Nanobody variants against the methionine sulfoxide reductase MsrA

A helical glutamate, flanked by nonpolar side chains and an exposed stretch of loop backbone, marks this site on the bacterial peptide methionine sulfoxide reductase MsrA. The binder is a nanobody (VHH) of 122 residues. All structures and binding outcomes here are computed, and none comes from an experiment.

Target sequence: MNEEVSVLAGGCFWGLEYLLSELSGVMKTEVGYLSGELENPKYEDVKTGRSGHVESVRARFNVDILSYSELLDYFFSIHDPTTYMRQMNDIGSQYRSVIFYMDDRQRMDALKAVDRAYKNWGKKIVTEIAPFKIFWLAEEYHQKYLIKNPGGYNCHYIRKF

Starting nanobody: QWQLVESGGGLVQAGGSLRLSCTASGFSVQYVPMGWYRQTAGNEREWVAFIYNNGSTNYADSVKGRFTISRDNAKNTVYLQMNSLKPEDTAVYYCAAKVITARGGLTERRYWGQGTPVTVSS

In silico complex, binder last:
């Protein structure tokens, strides 16, 4: 089985996870925190916006159906990558746009995906491209939240350019 | 060509059970969100249950605790186990697939089966 892992941040991880989980080829999703220095972060730490951590989704996908480059194009269609330290009405560093790459090929693909996103958005793409180090799994309450609670808070949607 | 074929419908007494099956061809059910809808005469289709790529499930309030959606990836089939059936569950049941692809540009499509009728008699 040919599978790959991505770690992406683009606003509240409830909506991001939901839309990533609907993409054909994605097999598993988990929500969590990373990029800050605080070990074993809890939601209460991250929601302050001062931990340095970002809300993120880790996804496993079948590369025979969905390439990493295609996943990144989808990522840029389901969140606004042009707003510094915010996603729609969610303001704070924990909501920033980040691609966490696992290897050099993912990094190069991310750079190319940013170029494609610029053509669609017509504005500077503020997404960070950073090396993956460690993923802190978020509380079980947050996992698959919008599947469990379909009326829950959601600021994510699929855009067509 | 992508197809969905439902089976397992029929006539059943109130309080009884049925298991509906939906077999897919042309794509693999493990990578596509799948669901069941139902329709009574003169009304729009009503959502019943959904199973996501990651195996998570969701149900309409009217069927929670009585219906269970599941899938068998090896048989490329999605099931709806319907227990404690009521006359108001009488409908034509449709299997649906929600296909969102990024390859060659973003597309979103919904595929439907032909339906399998279920009648729950008092």
């Amino acid at each position: 089985m040919n599978e790959e892992v991505s770690v992406l941040a683009g606003g509240c991880f409830w909506g991001l996870e939901y839309l990533l989980s609907e993409l054909s080829g994605v097999m598993k999703t988990e929500v969590g925190y990373l990029s800050g220095e605080l070990e074993n972060p809890k939601y209460e730490d991250v929601k302050t916006g001062r931990s340095g951590h970002v809300e993120s989704v880790r996804a496993r996908f079948n590369v025979d159906i969905l390439s990493y480059s295609e996943l990144l194009d989808y990522f840029f269609s389901i969140h606004d990558p042009t707003t510094y330290m915010r996603q729609m009405n969610d303001i704070g560093s924990q909501y920033r746009s980040v691609i966490f790459y696992m290897d050099d090929r993912q990094r190069m693909d991310a750079l190319k995906a940013v170029d494609r996103a610029y053509k669609n958005w017509g504005k500077k793409i503020v997404t960070e491209i950073a090396p993956f180090k460690i993923f802190w799994l978020a509380e079980e309450y947050h996992q698959k939240y919008l599947i469990k609670n379909p009326g829950g808070y959601n600021c994510h949607y699929i855009r067509k350019f | 060509q992508w197809q969905l074929v439902e089976s397992g419908g029929g006539l059943v007494q109130a309080g009884g059970s049925l298991r509906l099956s939906c077999t897919a061809s042309g794509f693999s059910v493990q990578y596509v969100p799948m669901g069941w809808y139902r329709q009574t005469a003169g009304n729009e289709r009503e959502w019943v249950a959904f199973i996501y790529n990651n195996g998570s499930t969701n149900y309409a309030d009217s069927v929670k605790g009585r219906f269970t959606i599941s899938r068998d990836n090896a048989k490329n089939t999605v099931y709806l186990q319907m227990n404690s059936l009521k006359p108001e569950d009488t409908a034509v049941y449709y299997c649906a697939a929600k296909v969102i692809t990024a390859r060659g540009g973003l597309t979103e499509r919904r595929y439907w089966g032909q339906g399998t009728p279920v009648t729950v008699s008092s």

Residues are numbered sequentially along each chain, not by an antibody scheme. In the starting model that glutamate, target Glu22, forms a salt bridge with binder Lys98 and touches binder Pro33 and Ile100. CDR1 lies against target Met27, Asn62 and Ile65, CDR2 against Tyr18, Lys144 and Ile147, and CDR3 reaches across to Glu70, Tyr74 and Ile158. Each mutant is made from and compared with the baseline, the best design up to that point.

1. Y31L+T107N is a poorer predicted binder, and the baseline stays. Binder Tyr31 in CDR1 rests against target Gly25, Met27, Asn62 and Ile65 and hydrogen bonds to Asn62, while Thr107 in CDR3 has no stable contact. The mutant cannot be placed reliably on the target. Loss of the tyrosine's ring and hydroxyl is a plausible cause, but the two edits are not tested separately.

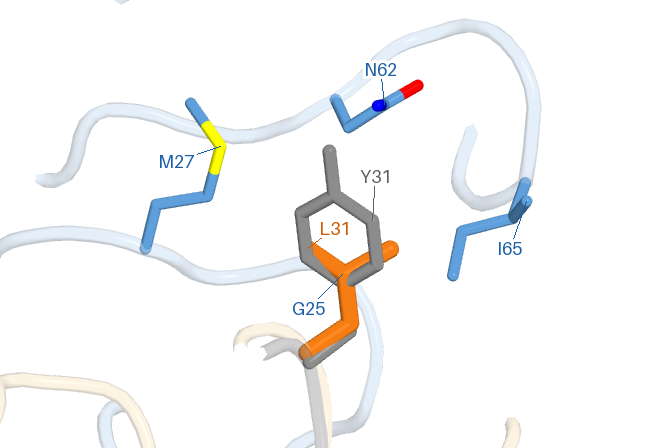
Y31L beside target Gly25, Met27, Asn62 and Ile65, with the old side chain in gray, the new one in orange and target residues in blue. In every panel, a dashed line is a polar contact in that particular model; the description keeps to bonds found in a majority of the models.

2. With Y31F+N53D, predicted affinity is far lower, and neither edit is kept. Phenylalanine retains the ring of binder Tyr31 but lacks its hydroxyl. In CDR2, Asn53 hydrogen bonds to the backbone of target Ser21, Leu23 and Val26, where a negatively charged aspartate could be repelled by carbonyl oxygens. No dependable binding mode emerges, and either edit or both may be responsible.

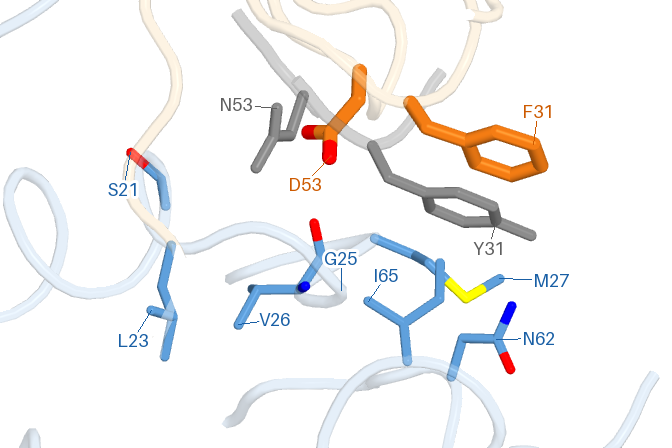
Y31F+N53D with target Ser21, Leu23, Val26, Met27, Asn62 and Ile65.

3. A102S leaves predicted affinity about the same, so alanine stays. Binder Ala102 in CDR3 touches target Glu70. Serine keeps that contact and adds a hydrogen bond to the Glu70 backbone, while binder Pro33 loses its contact with target Glu22. The new bond may do little more than repay the cost of taking a hydroxyl out of water.

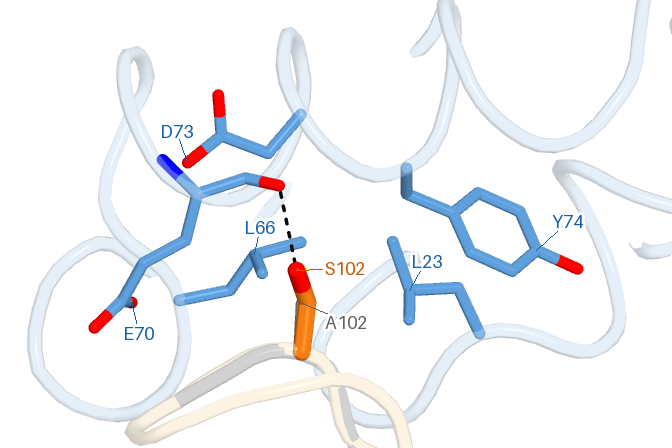
A102S near target Glu70, Asp73 and Tyr74.

4. The predicted effect of N53R is strongly negative. The compact amide of binder Asn53, bonded to the backbone of target Ser21, Leu23 and Val26, gives way to a long, charged side chain, and the nanobody's position becomes uncertain. There is probably too little room for arginine so close to the target's main chain.

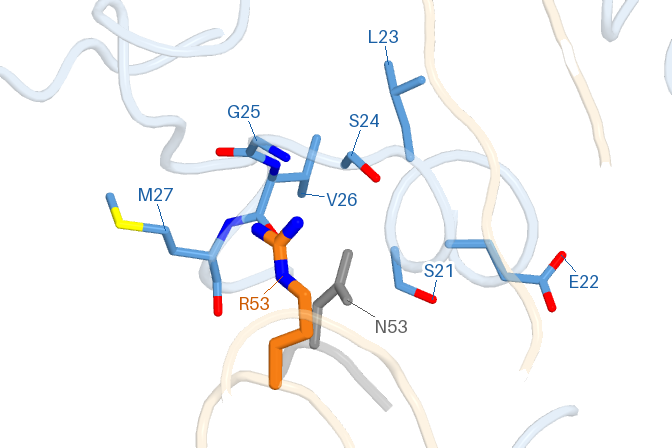
N53R alongside the target segment from Ser21 to Met27.

5. I100Y makes a much poorer predicted binder. Binder Ile100 in CDR3 sits against target Glu22 and Leu23, and its backbone hydrogen bonds to Ser24. The mutant yields no trustworthy model of the complex. A bulky ring with a polar tip may fit this spot badly and pull the paired backbones apart.

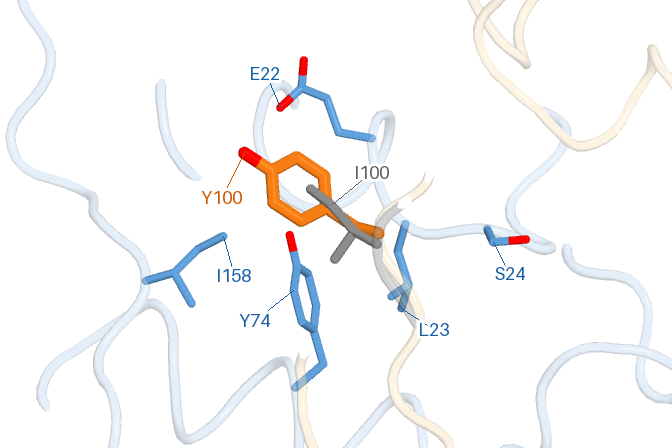
I100Y among target Glu22, Leu23, Ser24, Tyr74 and Ile158.

6. For N54I, predicted affinity is higher, and this mutant becomes the baseline. Binder Asn54 in CDR2 touches only target Lys144, whereas isoleucine also reaches Ser21, Met27, Lys28 and Ile147. Methionine, isoleucine and the hydrocarbon stems of the lysines offer a largely nonpolar surface, which a branched aliphatic side chain likely covers better than an amide does.

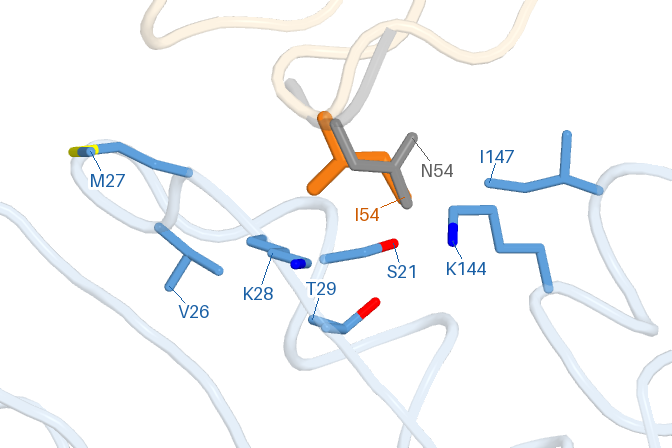
N54I with target Ser21, Met27, Lys28, Lys144 and Ile147.

7. N53Y has a large negative predicted effect and is dropped. It removes the binder amide that bonds to the backbone of target Ser21, Leu23 and Val26, and no well-defined complex is predicted. Tyrosine is neutral yet fares like arginine, which suggests that size is their shared problem.

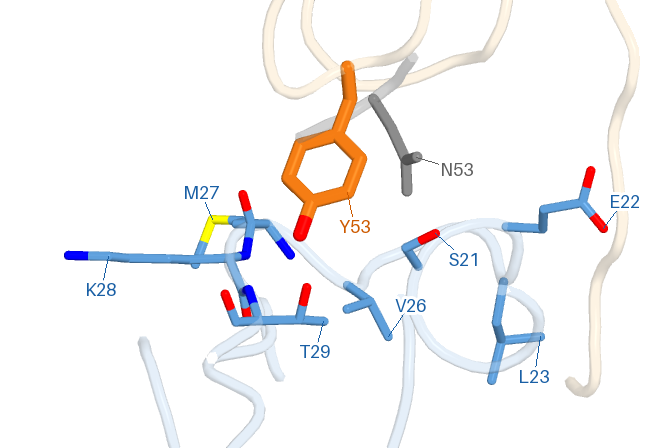
N53Y next to target Ser21, Leu23, Val26 and Met27.

8. Q30I+N58Y is a far poorer predicted binder, leaving the baseline unchanged. Binder Gln30 in CDR1 only grazes target Met1, while Asn58 in CDR2 hydrogen bonds to the backbone of target Ile147. Replacing Asn58 looks the more disruptive change, but the mutant's placement is too uncertain to show new contacts, and neither edit is tested alone.

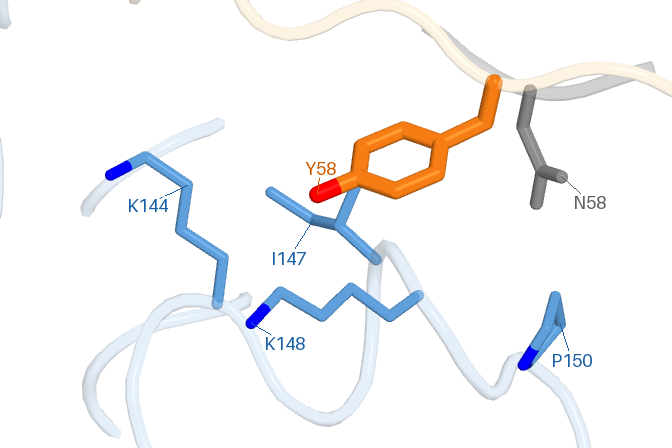
N58Y near target Lys144, Ile147, Lys148 and Pro150.

9. Y52T lowers predicted affinity, so tyrosine is retained. Binder Tyr52 in CDR2 lies against both target Tyr18 and Ile147, and threonine keeps only the Ile147 contact. The shorter side chain apparently cannot span the two, and the contact between aromatic residues is lost.

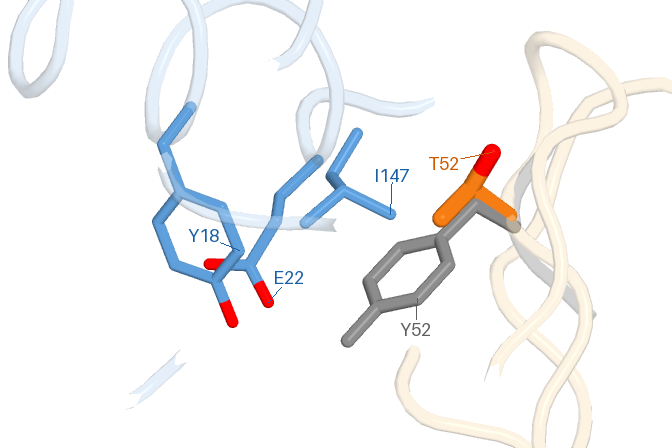
Y52T with target Tyr18, Glu22 and Ile147.

10. The predicted effect of S56A+A102M is positive, and both edits join N54I in the baseline. In CDR2, binder Ser56 touches target Ile147, and alanine adds Lys144. In CDR3, Met102 extends beyond alanine's contact with target Glu70 to Asp73 and Tyr74 on the same helix. Both changes plausibly bury more nonpolar surface, and the gain cannot be assigned to either alone.

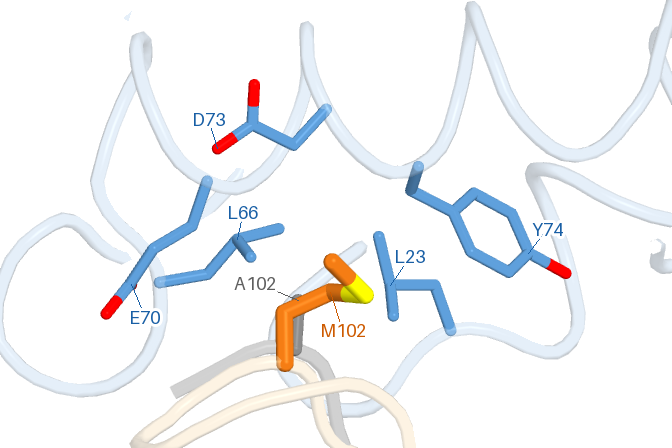
A102M beside target Glu70, Asp73 and Tyr74.

11. Predicted affinity is much lower with I100E, which is set aside. Binder Glu100 preserves the backbone hydrogen bonds to target Ser24 but gives up isoleucine's packing against Glu22 and Leu23, and it brings a negative charge close to Glu22. New hydrogen bonds form from Glu100 to target Tyr74 and between the backbones of binder Tyr31 and target Gly25. Charge repulsion and lost packing probably outweigh them.

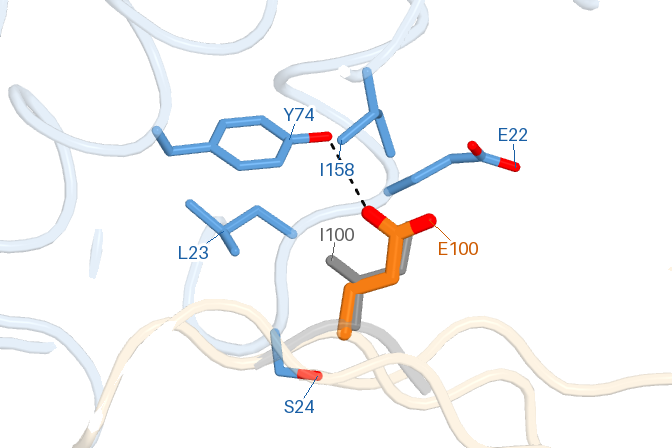
I100E among target Glu22, Leu23, Ser24 and Tyr74.

12. Y31V gives a poorer predicted binder, and Tyr31 stays. Valine still touches target Gly25 and Ile65 and gains a main-chain hydrogen bond with Gly25. It loses tyrosine's contacts with Met27 and Asn62, including the hydrogen bond to the latter. This single edit suggests that the position benefits from tyrosine's reach and perhaps its hydroxyl, in keeping with the earlier double mutants.

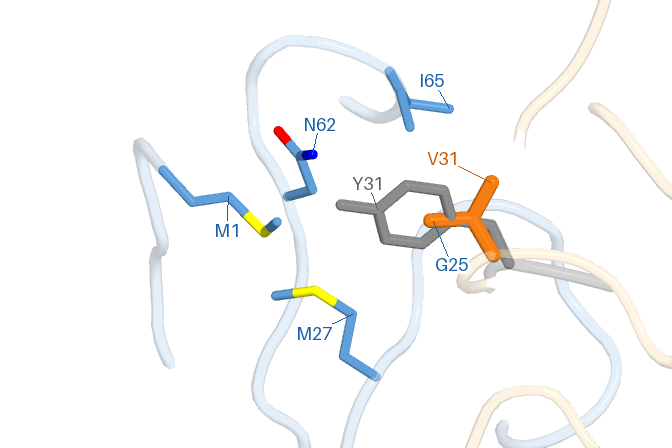
Y31V with target Gly25, Met27, Asn62 and Ile65.

13. L106W has a negative predicted effect and is not carried forward. Binder Leu106 in CDR3 nestles against target Tyr74 and Ile158. Tryptophan keeps both and adds Lys160, while binder Tyr52 gains a contact with target Glu22. The contacts do not explain the decline.

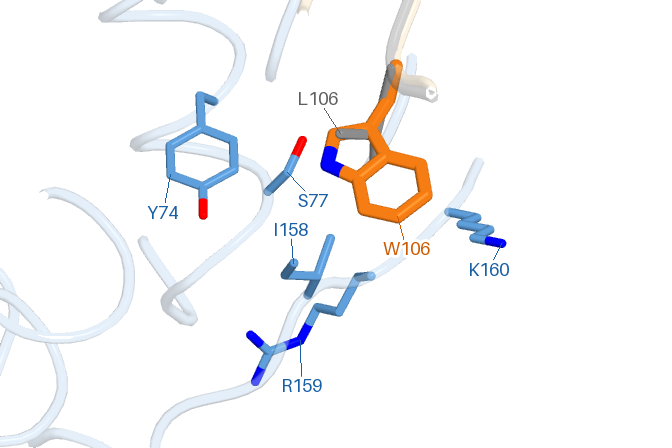
L106W near target Tyr74, Ile158 and Lys160.

14. With I54K, predicted affinity is far lower, so isoleucine remains. Binder Ile54 covers target Ser21, Met27, Lys28, Lys144 and Ile147, whereas the lysine mutant finds no convincing position on the target. A positive charge is likely unwelcome on a nonpolar patch bordered by the target's own lysines.

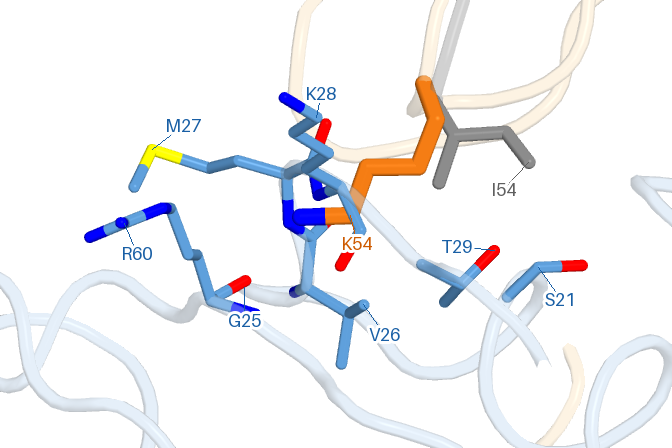
I54K overlaid on the earlier design's pose, with target Ser21, Met27, Lys28 and Arg60.

15. N53P is a better predicted binder and becomes the baseline. Proline gives up the hydrogen bonds from binder Asn53 to the target backbone and only brushes Ser21, Val26 and Met27. Nearby, binder Tyr52 gains a hydrogen bond to target Tyr18, and binder Asn58 settles against Ile147. Proline's compact ring may fit where arginine and tyrosine do not, and may hold CDR2 in a shape that helps its neighbours. The asparagine's hydrogen bonds thus appear dispensable.

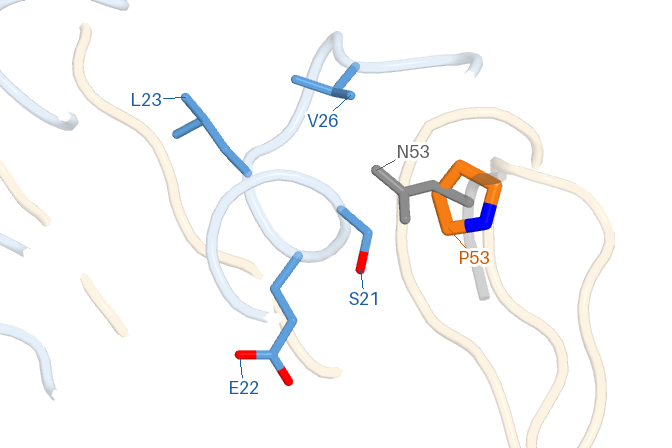
N53P beside target Ser21, Glu22, Leu23 and Val26.

The best design overall is N53P+N54I+S56A+A102M. Its predicted affinity is far higher than that of the starting nanobody, and its interface is modelled with confidence.

Final nanobody: QWQLVESGGGLVQAGGSLRLSCTASGFSVQYVPMGWYRQTAGNEREWVAFIYPIGATNYADSVKGRFTISRDNAKNTVYLQMNSLKPEDTAVYYCAAKVITMRGGLTERRYWGQGTPVTVSS

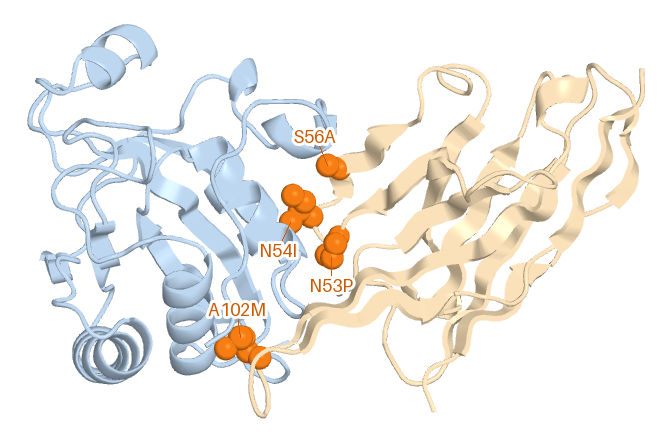
The whole final complex, with the target in pale blue, the binder in pale orange and the side chains changed by N53P+N54I+S56A+A102M as orange spheres.

The predictions favor a binder that surrounds target Glu22 with well-fitted nonpolar contacts. In CDR1, that means tyrosine at 31, reaching target Met27 and Asn62. In CDR2, it means tyrosine at 52 between target Tyr18 and Ile147, a compact residue at 53, with proline the best of those tried, and isoleucine at 54 over target Met27 and Ile147. In CDR3, it means isoleucine at 100, its backbone paired with target Ser24, and leucine at 106 against target Tyr74 and Ile158. Binder Ala56 and Met102 are favored as a pair.

The final model also has binder Asn58 bonded to the backbone of target Ile147, and salt bridges from binder Lys98, Arg103 and Glu108 to target Glu22, Glu70 and Lys160, respectively, though no single edit tests these. The predictions disfavor large side chains at binder position 53, bulky aromatics at 100 and 106, short replacements for the tyrosines at 31 and 52, a positive charge at 54 and a negative charge at 100.